# Side-chain changes in a nanobody against a VOC domain protein

The target is a VOC domain-containing protein from Streptomycetaceae. Its site is a largely nonpolar surface of helices and loops, bordered by strand residues.

Target sequence: MITALDHVQLAAPPGTEPLLRAFYGDVLQMAEIAKPAPLADTGGCWFAADGGRVRIYLGIEEGFRPTHKAHPGLAVSEIDEFATRLGELGALVVWDETLPPSRRFYTQDPVGNLLEFVESAPQS

Starting nanobody: QVQLQESGGGLVQAGGSLRLSCAASGRTSIIAVLGWFRQAPGKEREFVATIYRRLGVIYYTDSVKGRFTISRDNAKNTVYLQMNSLKPDDTAVYYCAARRHFFGSYNDEDYYEYWGQGTQVTVSS

Predicted starting complex, target first:
């Protein structure tokens, strides 16, 4: 039986790891995690958030072209502050208000992968 | 509503150096990426160097790595291209370019929305 989402794999062009680290590490404030030794020399970079419970793996793909629809959705706290900061750094921020009371916006990482950010539900 | 103006081009002997400047004016706060492209006679315009203004990442085309350095002066809204060890093959019109968003390929000119008029660099043997 499936028990959880272990990670999301995204792709990026060769040589873009510095951009990916600047965005996922510095802008999204995710921690870069070590790749397993068998994969250490395959390029790309892996990131985690929420104590390791959220994992995004960026793999290198020759001829990478971003898609327009496929994307991860990520829950975030303080979504207005988060969206404002991303916009100030040069990200595209497109709000989607079609599903109230849920609040969400879309952006693209520096290599063009679509990302969706959804406001976290309050914890009881 | 961004204007770019290049300067610093000229004639130089092979092995020499030049420093190009790109002054940005207008709504410069919206610029996320600045770069340099060049076009030699009879050739397509090609990527040279780019700097991601707020992400802090820099890329160069392979033929200029180790010889060219891109940098910026945020106080003056100016980007520089220091070109050392110049070769005759570096002869081209050099264009400054800019774009509002950081997404998209760093070396694809189609993502760059604003362009300067170009400055001629001629490297004699």
């Amino acid at each position: 039986m499936i028990t959880a989402l272990d990670h999301v794999q995204l792709a990026a062009p060769p040589g873009t790891e510095p951009l990916l680290r600047a965005f996922y590490g510095d802008v999204l404030q995710m921690a870069e995690i070590a790749k397993p030794a068998p994969l250490a020399d395959t390029g790309g970079c892996w990131f985690a958030a929420d104590g390791g419970r959220v994992r995004i793996y960026l793999g290198i793909e020759e001829g990478f072209r971003p898609t327009h629809k496929a994307h991860p959705g990520l829950a975030v706290s303080e979504i207005d502050e988060f969206a404002t900061r991303l916009g100030e750094l040069g990200a595209l921020v497109v709000w989607d208000e079609t599903l109230p009371p849920s609040r969400r916006f879309y952006t693209q990482d520096p290599v063009g992968n679509l990302l969706e950010f959804v406001e976290s539900a309050p914890q009881s | 509503q961004v204007q770019l103006q290049e300067s610093g081009g000229g004639l130089v002997q092979a092995g020499g150096s030049l420093r190009l400047s790109c002054a940005a004016s207008g709504r410069t706060s919206i610029i996320a990426v600045l770069g340099w492209f060049r076009q030699a006679p009879g050739k397509e315009r090609e990527f040279v160097a780019t700097i991601y203004r707020r992400l802090g990442v820099i890329y160069y085309t392979d033929s200029v790595k180790g010889r060219f350095t891109i940098s910026r002066d945020n106080a003056k809204n100016t980007v520089y291209l220091q070109m050392n060890s110049l070769k005759p093959d570096d002869t081209a019109v050099y264009y400054c370019a800019a774009r509002r968003h950081f997404f998209g390929s760093y070396n694809d000119e189609d993502y760059y929305e604003y362009w300067g008029q170009g400055t001629q660099v001629t490297v004699s043997s």

Numbering runs sequentially along each chain, with no antibody scheme. The structures and every shift in binding are computational predictions, unconfirmed by measurement.

In the starting design, the binder's CDR2 loop covers target Pro18, Leu19 and Ala22 and reaches across to Glu88 and Leu89. CDR3 sets its Phe102 among target Phe23, Leu89 and Pro110, with the neighboring binder residues against target Leu92 and Gln108. Each variant is built on the baseline, the best design so far, and compared with it.

## Tyr59Leu

Tyr59Leu, in CDR2, is predicted to be tolerated, and the baseline stays as it is. Tyrosine lies against target Leu19 and hydrogen-bonds to the backbone of Gly15. Leucine gives up that bond but touches both Pro18 and Leu19, while binder Tyr106 picks up target Thr16. The added packing may offset the lost bond.

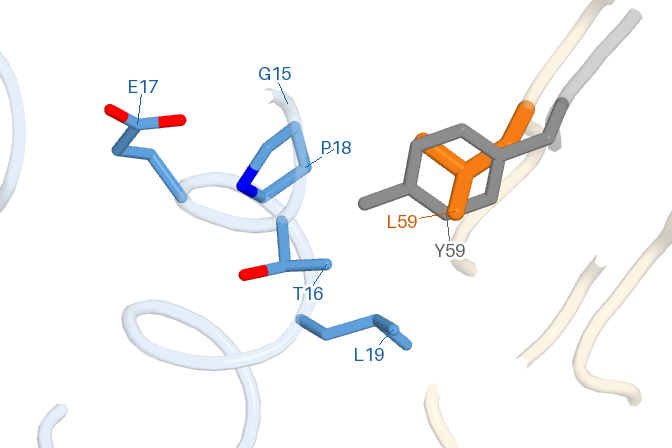
Tyr59Leu beside target Gly15, Pro18 and Leu19, with the old side chain gray, the new one orange and target residues blue. In every panel, a dashed line is a polar contact in that particular model; the description keeps to bonds found in a majority of the models.

## Phe102Trp

Computed binding goes up with Phe102Trp, in CDR3, and this variant becomes the baseline. Both rings contact target Phe23, Leu89, Gly90, Ala91 and Pro110, and the main-chain hydrogen bond to Gly90 persists. Tryptophan, whose ring carries an NH donor, adds a hydrogen bond to the backbone of target Gln108. That bond and the larger ring plausibly outweigh the loss of contact with target Asp109 and of the backbone bond between binder Gly104 and target Pro110.

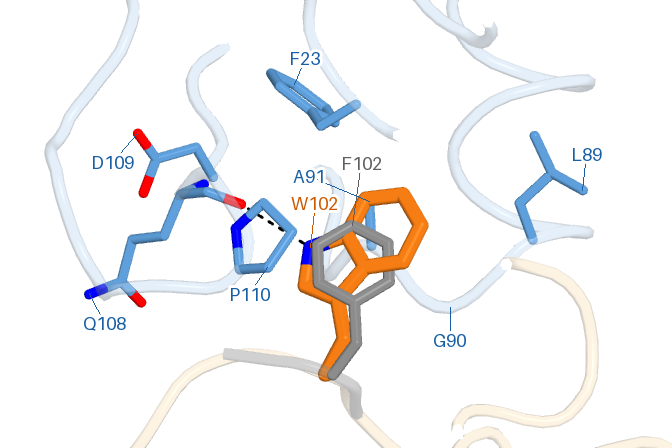
Phe102Trp among target Phe23, Leu89, Gly90, Gln108 and Pro110.

## Tyr59Trp

Predicted binding is much weaker with Tyr59Trp. Tryptophan stays on target Leu19 but loses the bond to Gly15 and, unlike leucine, gains no contact with Pro18. An uncompensated loss, perhaps with awkward bulk, may account for the drop.

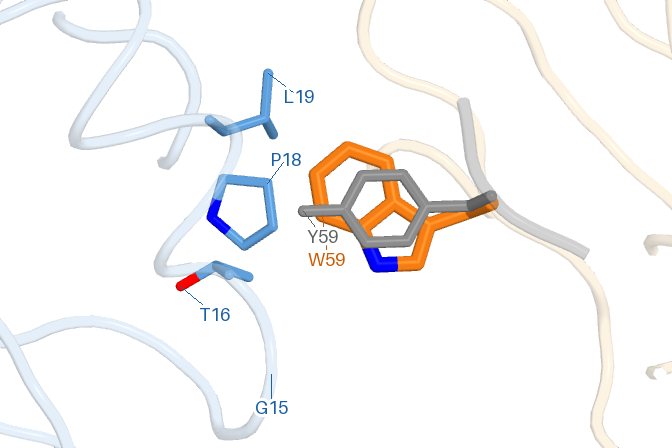
Tyr59Trp near target Gly15, Pro18 and Leu19.

## Leu55Tyr

The CDR2 change Leu55Tyr gives a far poorer predicted binder. Leucine rests on target Ala22, a small helix residue, whereas the tyrosine variant cannot be placed reliably. A long aromatic side chain may not fit so close to the helix.

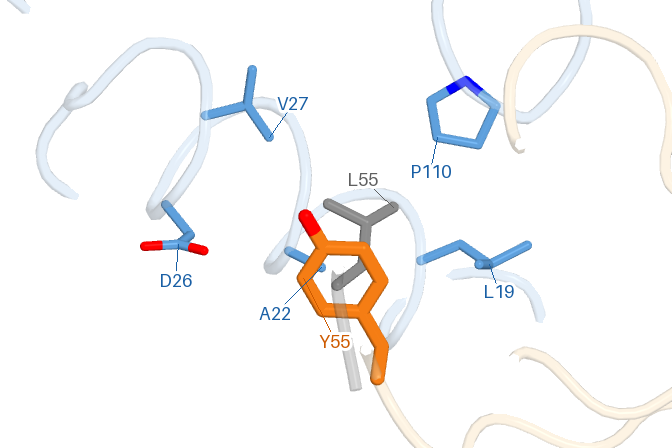
Leu55Tyr with target Leu19, Ala22, Val27 and Pro110.

## Ser105Pro

Ser105Pro, in CDR3, leaves computed binding about level and is not carried forward. Neither residue makes lasting contact with the target. The backbone bond from binder Gly104 to target Pro110 returns, possibly because proline restrains the loop, but brings no net gain.

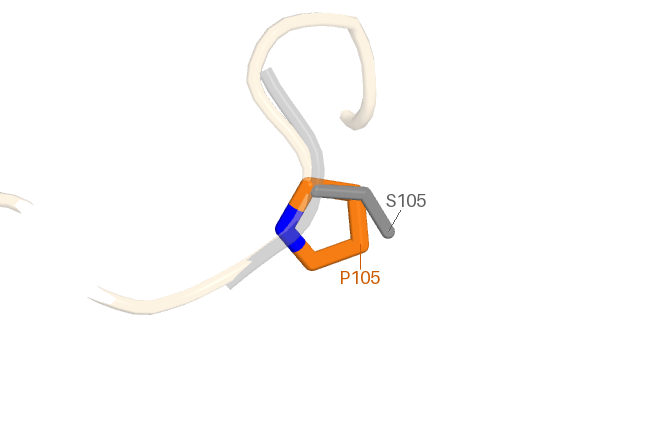
Ser105Pro, with no target residue close enough to draw.

## Arg54Glu

Arg54Glu, in CDR2, is predicted to impair binding. Both side chains lean on target Leu89, and binder Leu55 even gains contact with target Pro110, so the contacts do not explain the decline. One possibility is repulsion between the new carboxylate and nearby target Glu88.

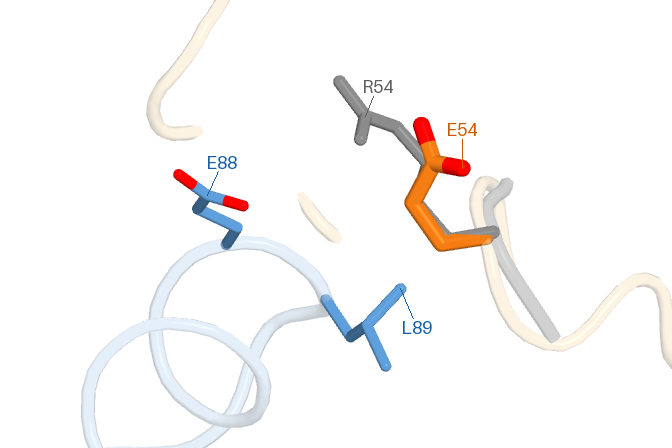
Arg54Glu next to target Glu88 and Leu89.

## Phe103Tyr

Computed binding goes down with Phe103Tyr, in CDR3. Either ring lies against target Leu92 and Gln108, leaving no explanation in the contacts. The added hydroxyl may shed some water without finding a hydrogen-bond partner.

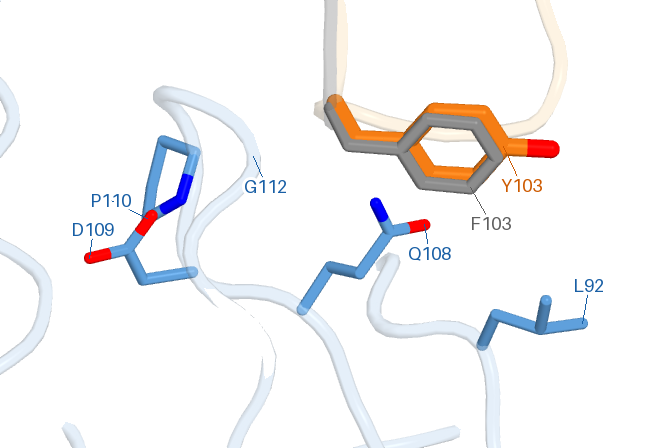
Phe103Tyr with target Leu92, Gln108 and Pro110.

## Phe103Glu

With Phe103Glu, predicted binding is essentially unchanged, and the baseline keeps phenylalanine. Glutamate retains the contact with target Gln108 and lets go of Leu92. The ring therefore seems dispensable, perhaps because a flexible side chain here can turn its charge toward water.

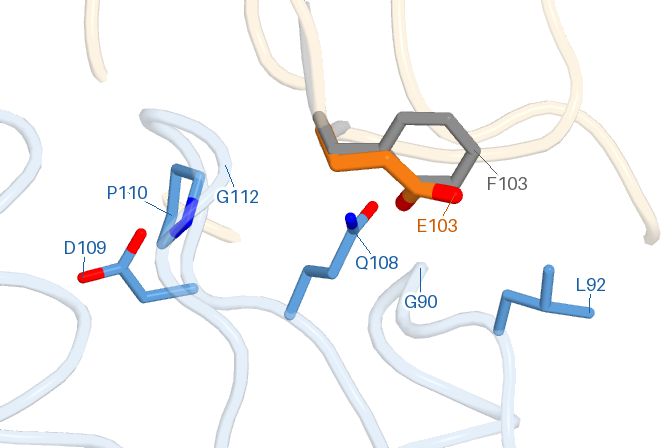
Phe103Glu near target Gly90, Leu92 and Gln108.

## Tyr59Ser

Tyr59Ser is predicted to be highly damaging. Tyrosine engages target Gly15 and Leu19, but with serine no dependable binding arrangement emerges. Serine is probably too short either to reach the Gly15 backbone or to supply the packing that leucine offers.

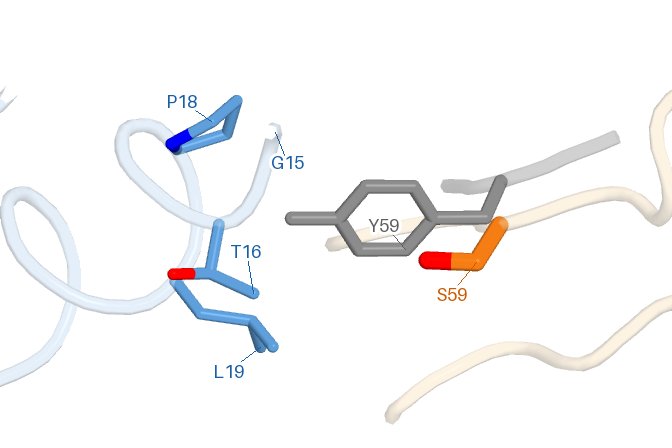
Tyr59Ser with target Gly15, Pro18 and Leu19.

## Leu55Val

Computed binding goes down sharply with Leu55Val. The baseline's leucine touches target Ala22, while the variant's position on the target is uncertain. Valine is also nonpolar, but it is shorter and branches nearer the backbone, which suggests that reach and shape matter here.

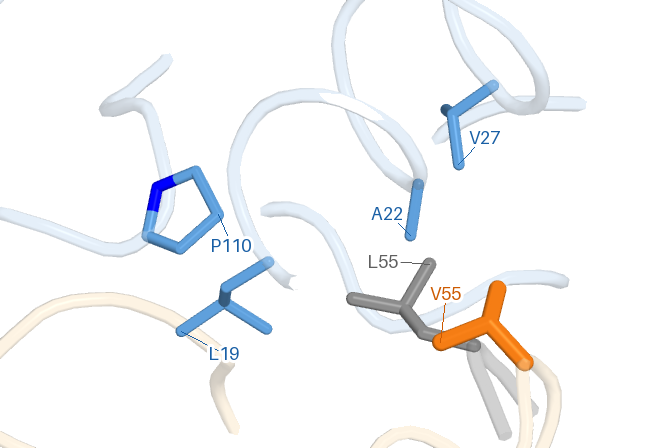
Leu55Val beside target Leu19, Ala22 and Pro110.

## His101Asn

His101Asn, in CDR3, makes a poorer predicted binder. Histidine sits against target Leu92, whereas asparagine only grazes Gly90, Ala91 and Leu92. A small polar amide seems a weak substitute for a ring on this nonpolar loop.

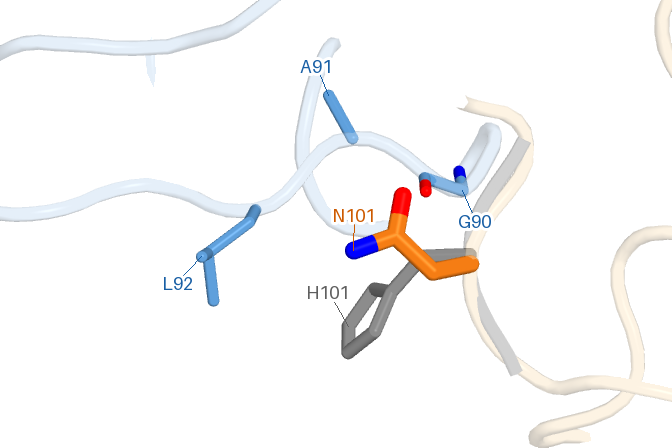
His101Asn alongside target Gly90, Ala91 and Leu92.

## Arg54His

Arg54His is predicted to improve binding and joins Phe102Trp in the baseline. Histidine keeps arginine's contact with target Leu89. Elsewhere, binder Leu55 reaches target Pro110, and binder Gly104 regains its backbone bond to that proline. Each gain has appeared separately without an improvement, so neither is a sufficient explanation. The compact ring may let both loops settle while avoiding the negative charge that glutamate brings near target Glu88.

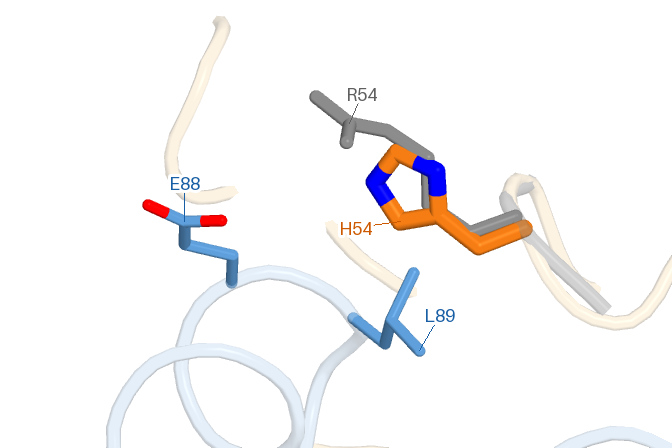
Arg54His next to target Glu88 and Leu89.

## Tyr52His

Predicted binding is far weaker with Tyr52His, in CDR2. Tyrosine covers target Leu19, and the histidine variant has no trustworthy placement. The smaller, more polar ring may cover that leucine poorly.

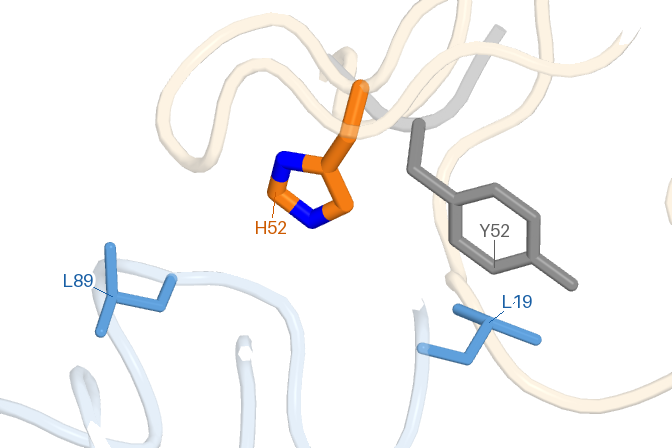
Tyr52His with target Leu19 and Leu89.

## Gly104Ile

The CDR3 change Gly104Ile is predicted to impair binding severely. Glycine's backbone bond to target Pro110 gives way to glancing contact with Pro110 and Gly112. Binder Trp102 also loses a contact with target Val27 that it makes in the current baseline. A branched side chain likely prevents the loop's close approach and disturbs the tryptophan.

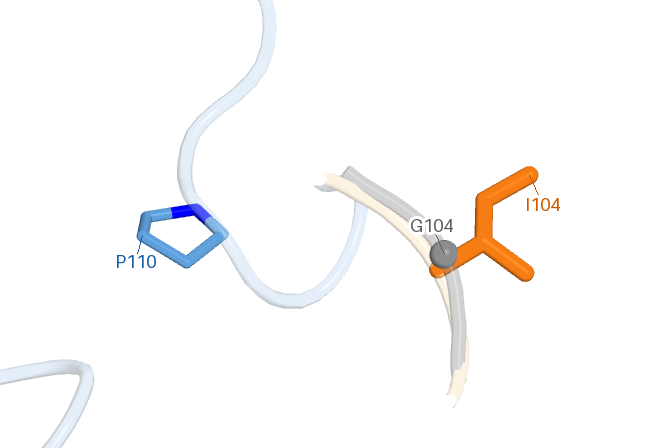
Gly104Ile beside target Pro110.

## Val57Ala

Val57Ala, in CDR2, yields a much poorer predicted binder. Valine spans target Pro18 and Leu19, while alanine reaches only Leu19. Binder Leu55 gains contact with target Leu19, but the bond from binder Gly104 to target Pro110 disappears. Trimming this side chain may shift how the whole nanobody sits.

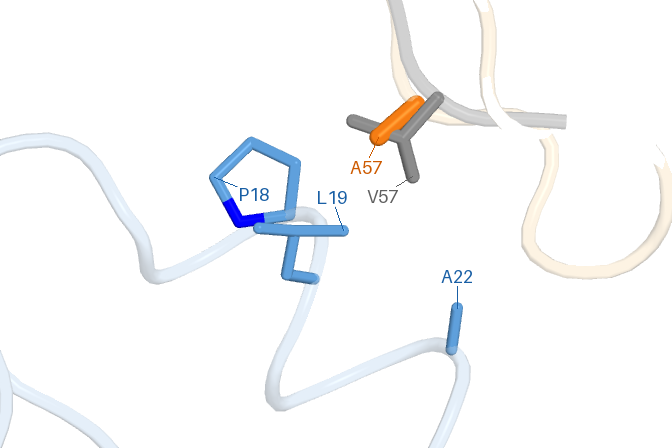
Val57Ala near target Pro18, Leu19 and Ala22.

## His101Tyr

His101Tyr is predicted to be advantageous and enters the baseline. Histidine contacts target Leu92, and tyrosine extends that contact to Ala91. Taken with the asparagine result, this suggests that the target loop rewards a broad, flat side chain.

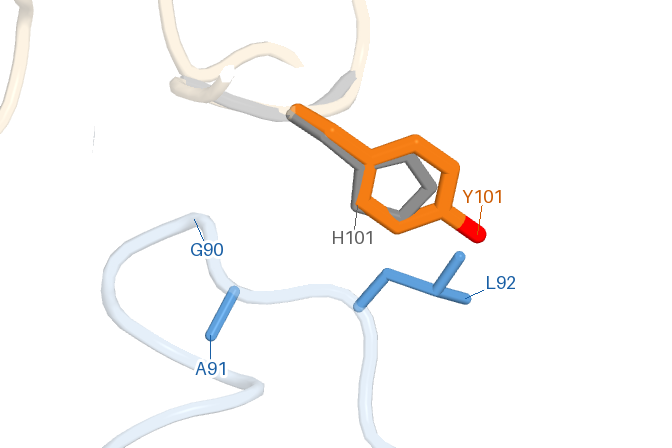
His101Tyr alongside target Gly90, Ala91 and Leu92.

## Leu55Arg

With Leu55Arg, computed binding goes down steeply. Leucine now touches target Ala22 and Pro110, whereas the arginine variant has no well-defined bound position. A long, charged side chain probably suits this nonpolar spot badly, consistent with the narrow preference suggested by tyrosine and valine.

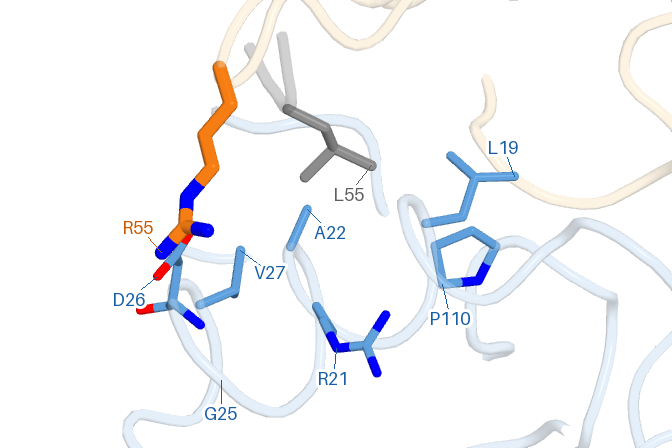
Leu55Arg laid onto the earlier design's pose, near target Ala22, Asp26, Val27 and Pro110.

## Tyr52Trp

Tyr52Trp is predicted to be very damaging. Tryptophan still meets target Leu19, and binder Phe103 gains target Pro110, but binder Trp102 loses target Val27. These small shifts do not fully explain so large a drop. The bulkier ring may nudge CDR3 out of its preferred seat.

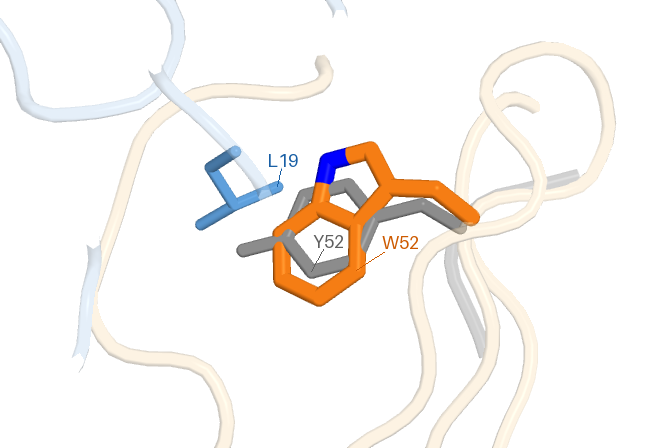
Tyr52Trp beside target Leu19.

## The final design

The best design is Arg54His + His101Tyr + Phe102Trp. Its predicted binding is far stronger than that of the starting nanobody, and its interface is modelled with confidence. In this model, binder His54 also hydrogen-bonds to the backbone of target Glu88, as arginine does in the starting design.

Final sequence: QVQLQESGGGLVQAGGSLRLSCAASGRTSIIAVLGWFRQAPGKEREFVATIYRHLGVIYYTDSVKGRFTISRDNAKNTVYLQMNSLKPDDTAVYYCAARRYWFGSYNDEDYYEYWGQGTQVTVSS

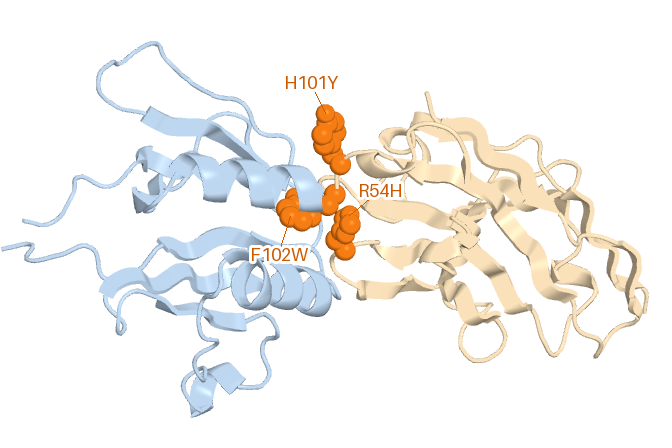
The final complex, with the target pale blue, the binder pale orange and the side chains that differ from the start as orange spheres.

## What this target wants from a binder

In CDR3, the predictions favor tryptophan at 102, where it meets target Phe23, Val27, Leu89 and Pro110 and hydrogen-bonds to the backbones of Gly90 and Gln108. They favor a broad ring such as tyrosine at 101, over target Ala91 and Leu92, and glycine at 104 for a close backbone approach to target Pro110. Binder position 105 tolerates proline, and 103 accepts phenylalanine or glutamate but fares worse with tyrosine.

In CDR2, the predictions favor closely matched, largely nonpolar side chains over target Pro18, Leu19 and Ala22: tyrosine at 52, leucine at 55, valine at 57, and tyrosine or leucine at 59. Histidine is the preferred residue of those tried at 54, against target Leu89.

The changes to avoid, by these predictions, are a negative charge at 54, a small amide at 101, branched bulk at 104, and the tested departures in size or polarity around the target helix: histidine or tryptophan at 52, valine, tyrosine or arginine at 55, alanine at 57, and serine or tryptophan at 59.